The target is a YigZ family protein from a Myxococcales bacterium: MAEIVTVAARSRHEIDKIKGSRFFATVAPAATVDDALALVASLRAEFPDATHHCWAWRGRGRDHYRYSDDGEPSGSAGRPILGAVDGRELADVAVVVTRYYGGTKLGTGGLARAYRLCAVETLARVELVRARTTTEVVLRFDYERSGAVQGVLAAHRLEPIASEYGARVELRVAVPDEELTRFAAALRERTAGQVTVEEARR

The starting design is an 86-residue minibinder: QYRDISRRSRRDRRRRRRLIRLARRALRLLKQGNPEAAQRLVEQDRHSDDSGELHQIVRAAEEHGISISAIEAMVDFLIGMVRRRQ

The site on the target combines a helix, running through Y143, S146 and Q150, with strands that carry S163, Y165, V169 and L171, and the loops beside them. The binder meets it mainly with helices 3 and 4. All structures and effects described here come from a structural model, so they are plausible but unverified predictions. Each step mutates the parent, meaning the best design so far.

## Step 1: E53Y+Q56I+M74L+G80N

In the binder, E53 hydrogen-bonds to the target's S163 and Y165, and Q56 to the Y165 backbone. M74 nestles among Y143, S146, Y165 and V169, while G80 grazes Q150. Compared with the parent, this set is predicted to reduce affinity sharply. No reliable pose emerges, and the cost cannot be assigned to any one mutation.

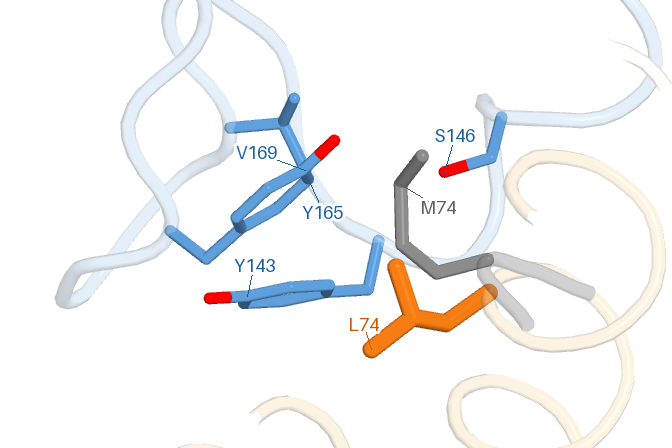
M74L near the target's Y143, S146, Y165 and V169, with the old side chain gray, the new one orange and target residues blue. These views use one predicted model apiece and draw its polar contacts as dashes; only those that persist from model to model count as bonds in the text.

## Step 2: I57M

The binder's I57, in helix 3, rests against the target's Y165. The I57M variant is expected to be much less able to bind, and has no dependable placement on the target. Methionine is also hydrophobic, so the contact probably depends on isoleucine's compact, branched shape.

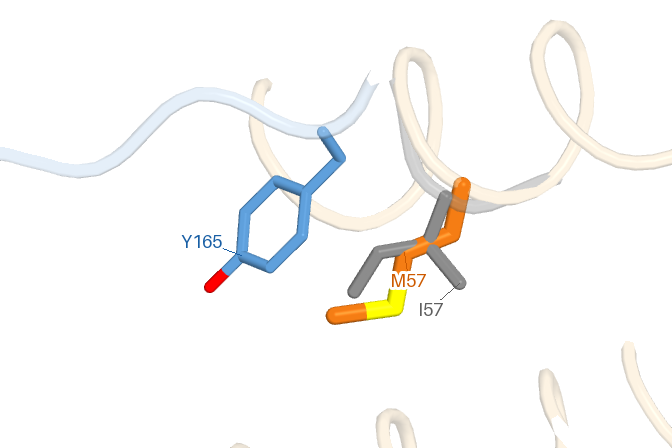
I57M beside the target's Y165.

## Step 3: I5L

I5 lies in binder helix 1 and makes no lasting target contact. Introducing I5L keeps predicted affinity about where it was. Leucine stays clear of the interface too, so the parent is retained.

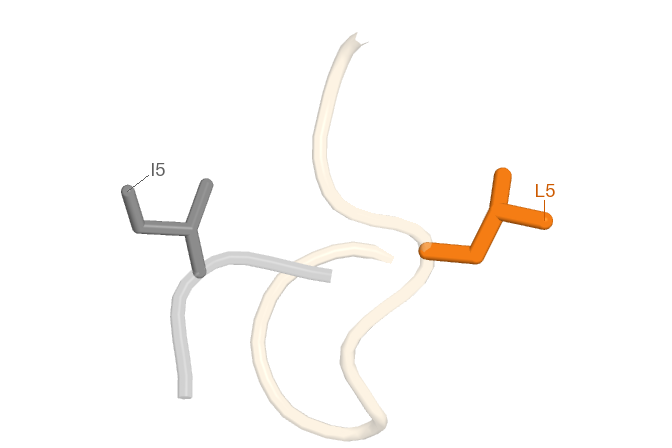
I5L, with the old binder laid onto the new pose and no target residue close enough to draw.

## Step 4: I66L+S67R+F77T+M81K

In the binder's loop, I66 leans on the target's Y143 and S67 brushes E144. In helix 4, F77 lies across S146, Q150, L153 and L171, and M81 meets P160. Incorporating these mutations is expected to reduce affinity greatly, and the model cannot settle on a complex. Losing two large nonpolar side chains is a plausible cause, though neither is tested alone.

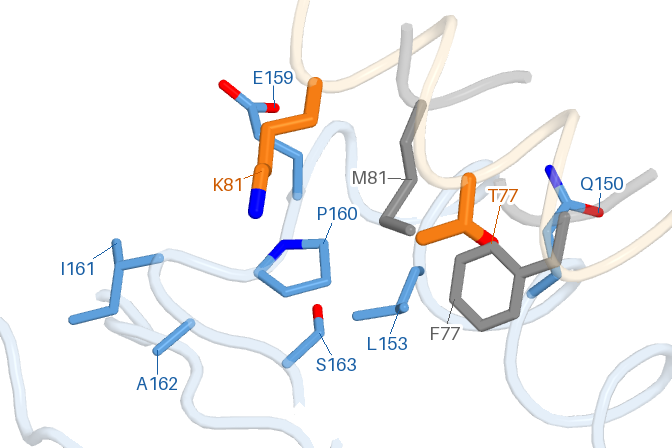
F77T and M81K near the target's Q150, L153 and the stretch from E159 to S163.

## Step 5: Q56E+I71L+F77P+R84K

The binder's Q56 bonds to the target's Y165 backbone, I71 contacts Y143, F77 covers the patch around L153, and R84 forms a salt bridge with E159. The combination is predicted to weaken binding severely, leaving no trustworthy pose. Proline is the natural suspect, since it removes the aromatic ring and tends to break helices, but the others may contribute.

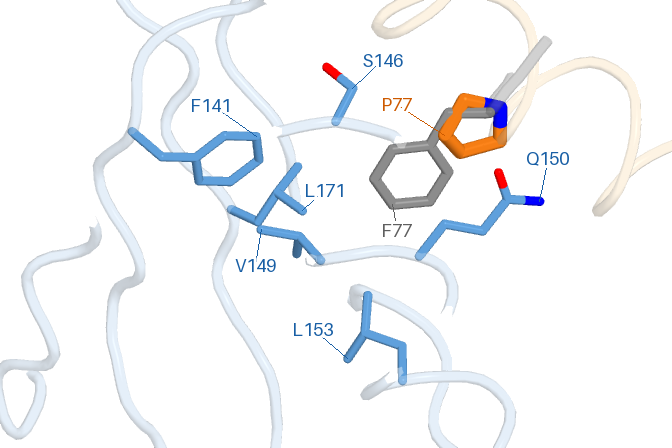
F77P laid onto the parent's pose, with the target's F141, S146, V149, Q150, L153 and L171.

## Step 6: Q56M+M74I+F77Y+M81A

Binder Q56 and M74 both touch the target's Y165, while F77 and M81 reach L153 and P160, respectively. This variant is modelled as far less able to bind, and its position is uncertain. Branching at 74, an added hydroxyl at 77 or the trimmed side chain at 81 could each disturb the fit.

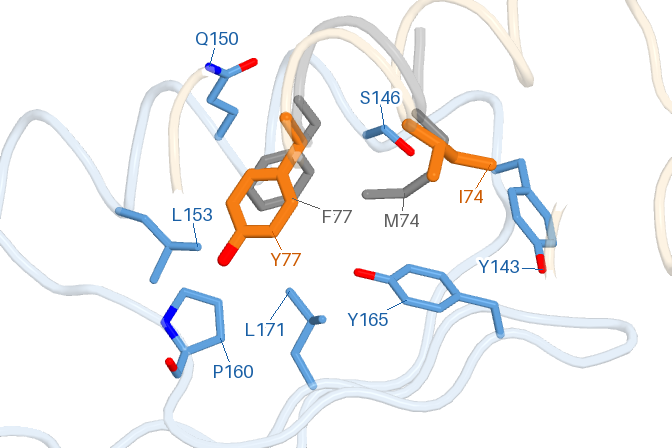
F77Y and M74I laid onto the parent's pose, among target residues including Y143, L153 and Y165.

## Step 7: E53I

The binder's E53 lies against the target's Y165 and hydrogen-bonds to it and to S163. Introducing E53I lowers predicted affinity. Isoleucine still touches Y165 but cannot make those bonds, which suggests that a purely nonpolar side chain suits this spot beside two hydroxyl groups less well.

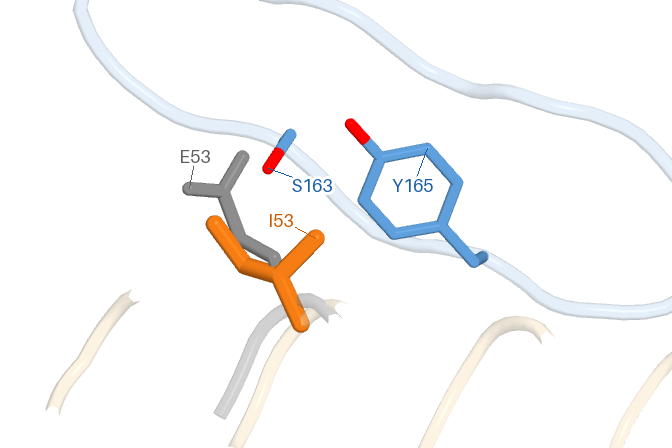
E53I with the target's S163 and Y165.

## Step 8: E53K+A60M+A73D+M74D

Besides E53 and M74, which both contact the target's Y165, this step changes two binder alanines: A60 skims Y143, Y165 and G166, and A73 skims Y143 and S146. Incorporating the set is expected to cut affinity steeply, with no credible complex. Burying carboxylates near the target's tyrosines is probably costly, and methionine may be too large at 60.

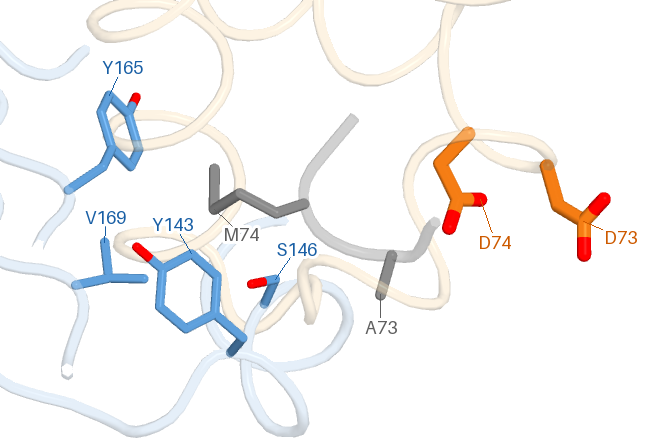
M74D and A73D laid onto the parent's pose, near the target's Y143, S146, Y165 and V169.

## Step 9: E53M+H64L+A70F+R84N

Binder E53 bonds to the target's S163 and Y165, and H64 sits over G166 and A167, bonding to the latter's backbone. A70 abuts Y143 and E144, and R84 pairs with E159. Relative to the parent, these mutations are predicted to reduce affinity drastically, and the pose becomes unreliable. Polar partners disappear just as a bulky ring arrives at 70, so the causes cannot be separated.

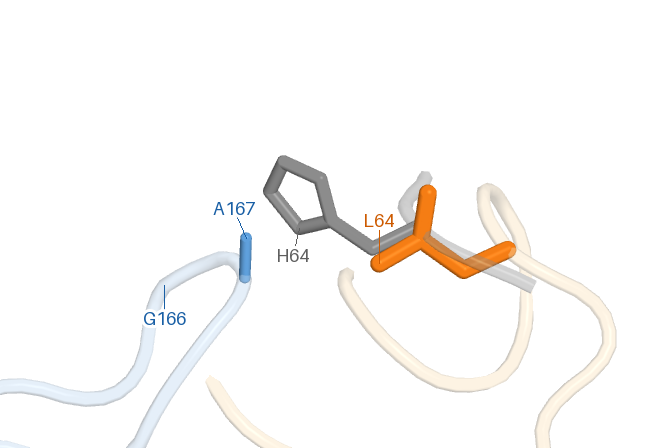
H64L laid onto the parent's pose, beside the target's G166 and A167.

## Step 10: M74H

The binder's M74 fills the space among the target's Y143, S146, Y165 and V169 without hydrogen bonding. The M74H variant is expected to be better able to bind, and becomes the parent.

Histidine keeps those neighbors, reaches F141, and hydrogen-bonds to S146 and Y165. The pocket seems to reward a ring that both fills it and satisfies its hydroxyls, which leucine, isoleucine and aspartate cannot offer, although those appeared only in combinations. Elsewhere, binder A60 closes onto Y165, while Q56 and H64 lose their bonds to the target backbone and R84 loosens against E159.

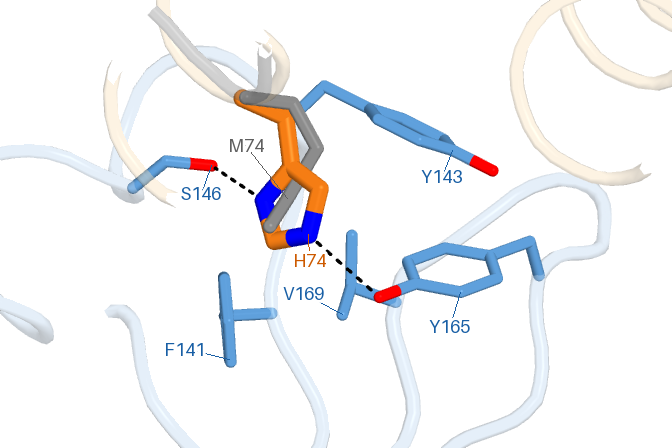
M74H among the target's F141, Y143, S146, Y165 and V169.

## Step 11: S6R

S6, in binder helix 1, has no persistent partner on the target. Introducing S6R leaves predicted affinity essentially unchanged. The arginine finds no partner either and is not kept.

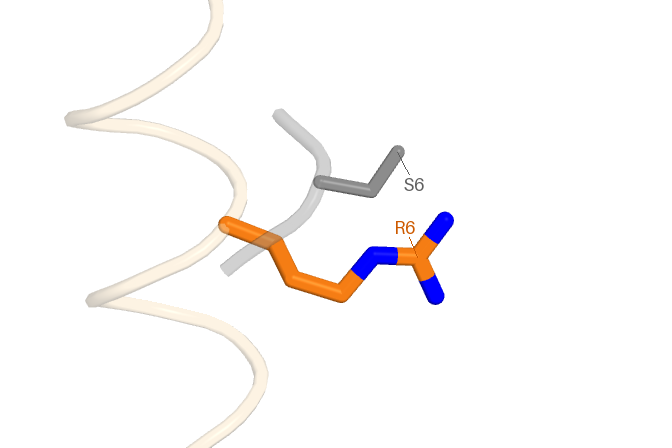
S6R, with no target residue near enough to show.

## Step 12: I57Q

The binder's I57 still sits against the target's Y165. Incorporating I57Q is expected to reduce affinity heavily, and no convincing pose remains. Glutamine and methionine both lack isoleucine's branch next to the backbone, which supports the idea that shape matters here.

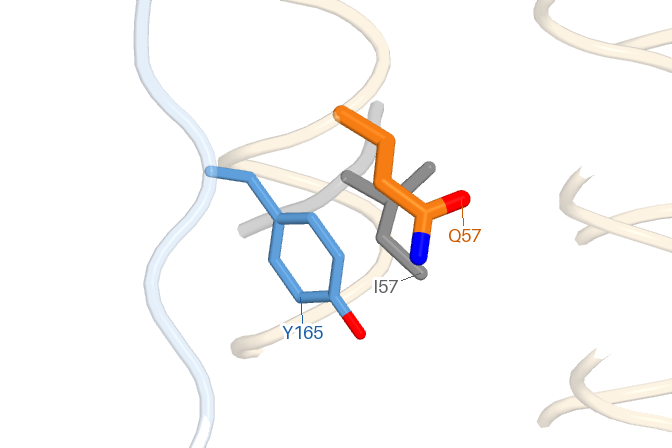
I57Q next to the target's Y165.

## Step 13: D76S

D76, in binder helix 4, only grazes the target's Q150. Compared with the parent, D76S is predicted to reduce affinity. Serine grazes Q150 just as lightly, but the neighboring F77 loses a contact with the target's V149. The effect may be indirect, as the contacts at 76 do not explain it.

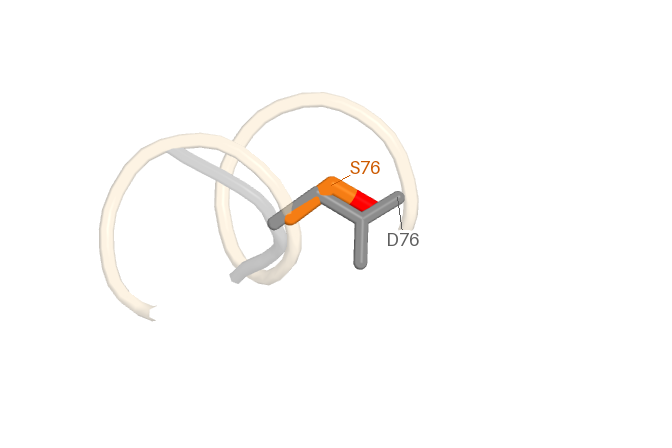
D76S, with no target residue within drawing range.

## Step 14: A70G

The binder's A70 presses its methyl group against the target's Y143 and E144. The A70G variant is predicted to bind more strongly, and is carried forward. Glycine hardly touches either residue, but binder S67 gains a hydrogen bond to E144. Removing the methyl probably gives the loop and the start of helix 4 room to settle.

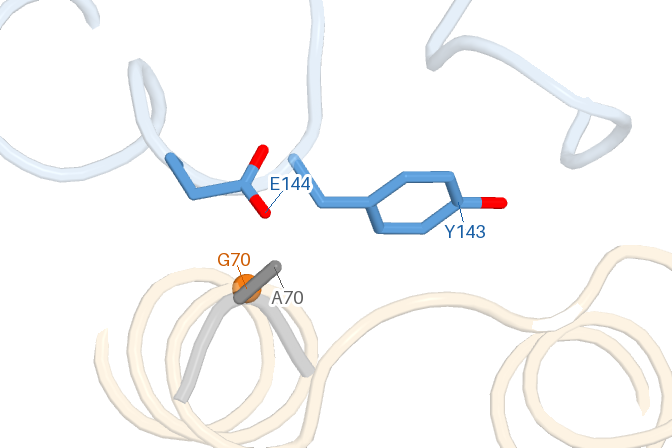
A70G beside the target's Y143 and E144.

## Step 15: R11L+Q44R+E53R+G80A

Binder R11 and Q44, in helices 1 and 2, make no regular target contact. E53 bonds to the target's S163 and Y165, and G80 just brushes Q150. Introducing these mutations raises predicted affinity, and all four pass into the parent.

A80 now rests against Q150, and alanine generally stabilizes a helix better than glycine. R53 only skims S163 and Y165, so the glutamate's bonds are dispensable in this setting. L11 and R44 stay off the interface. The new contact at 80 is an appealing explanation, but no variant isolates it.

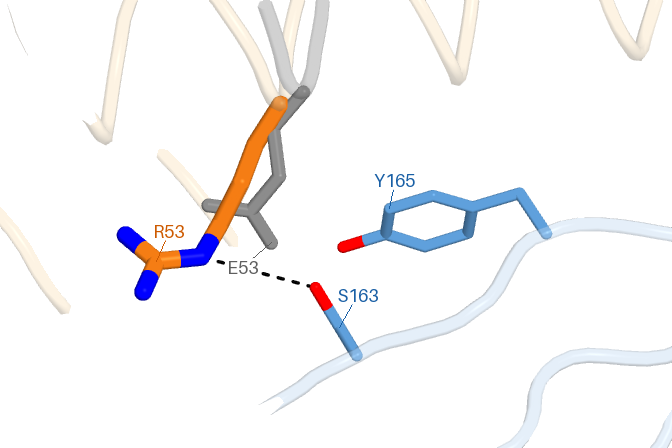
E53R near the target's S163 and Y165.

## Step 16: I5L

In the current parent, binder I5 still lies away from the target. Incorporating I5L is not expected to alter affinity appreciably, and the parent stays. L5 makes no contact itself, though H74 regains a touch on the target's F141, apparently a marginal contact.

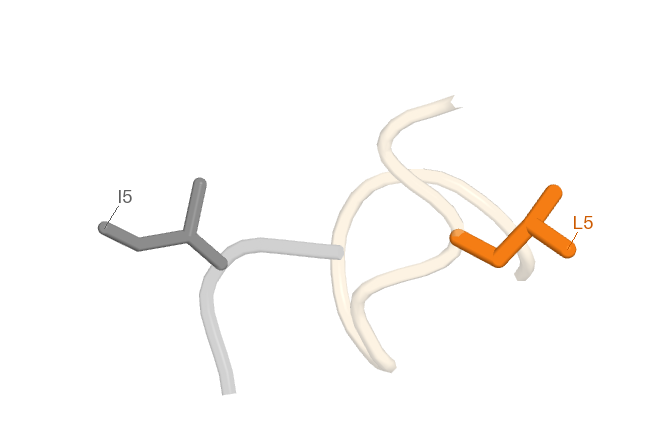
I5L, with the old binder superposed on the new pose and no target residue nearby to draw.

## Step 17: Q56L+A60L+F77Y+R84K

Binder Q56 and A60 lie against the target's Y165, and F77 spans S146, Q150, L153, P160 and L171. R84 now contacts A154 and bonds to the L158 backbone. This set is predicted to reduce affinity steeply, and the model finds no secure placement. Leucine may crowd Y165 at 60, or the tyrosine hydroxyl may sit poorly in a largely nonpolar patch.

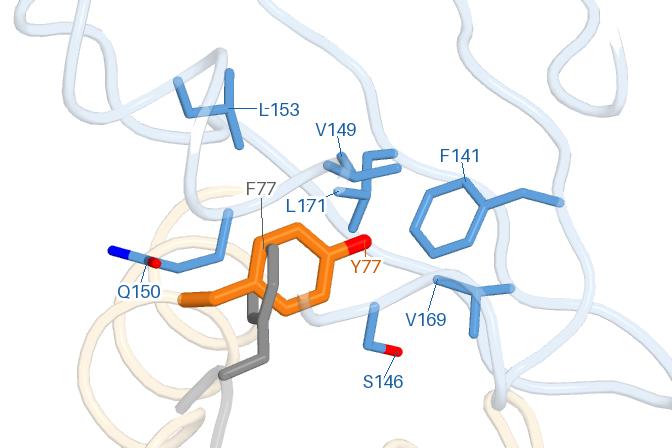
F77Y laid onto the parent's pose, among target residues including V149, L153 and L171.

## Step 18: R3I

R3, near the binder's N terminus, has no stable contact with the target. The R3I variant is expected to bind about as well as the parent, and is not adopted. I3 remains off the interface, and the H74 contact with the target's F141 reappears without evident benefit.

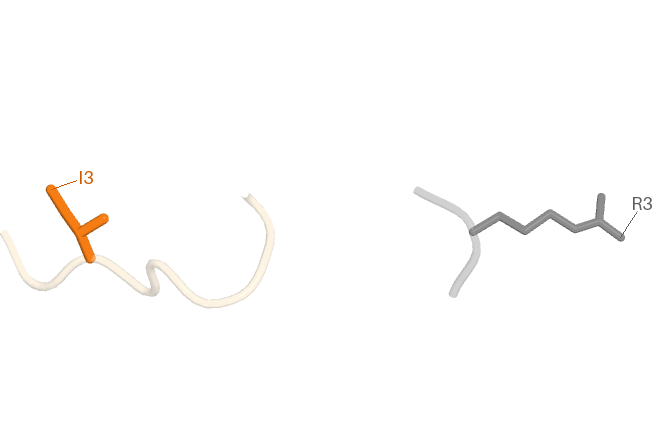
R3I, with the old binder laid onto the new pose and no target residue close enough to show.

## What the target wants

The best design carries R11L+Q44R+E53R+A70G+M74H+G80A and is predicted to bind far better than the start, with a confidently modelled interface: QYRDISRRSRLDRRRRRRLIRLARRALRLLKQGNPEAAQRLVERDRHSDDSGRLHQIVRAAEEHGISISGIEAHVDFLIAMVRRRQ

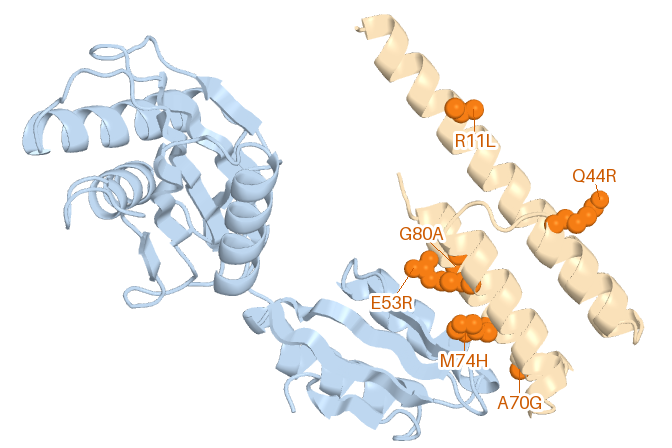
The final complex, with the target pale blue, the binder pale orange and side chains that differ from the start as orange spheres.

The predictions favor a binder built around the target's Y143 and Y165. Binder position 74 does best with histidine, which fits between them and hydrogen-bonds to S146 and Y165. Position 57 wants isoleucine against Y165, supported by Q56 and a small A60, while H64 covers G166 and A167. I66 and I71 contact Y143, and glycine at 70 appears to let S67 reach E144.

Farther along helix 4, the models favor keeping F77 over L153 and L171, A80 against Q150 and M81 against P160, although these are changed only in combinations. At the edge, R84 bonds to the L158 backbone and R85 forms a salt bridge with E159.

The predictions argue against methionine or glutamine at 57, isoleucine at 53 and serine at 76. More tentatively, they discourage added bulk at 60 or 70, acids at 73 and 74, and any replacement of F77. Single mutations near the start of helix 1 make little predicted difference.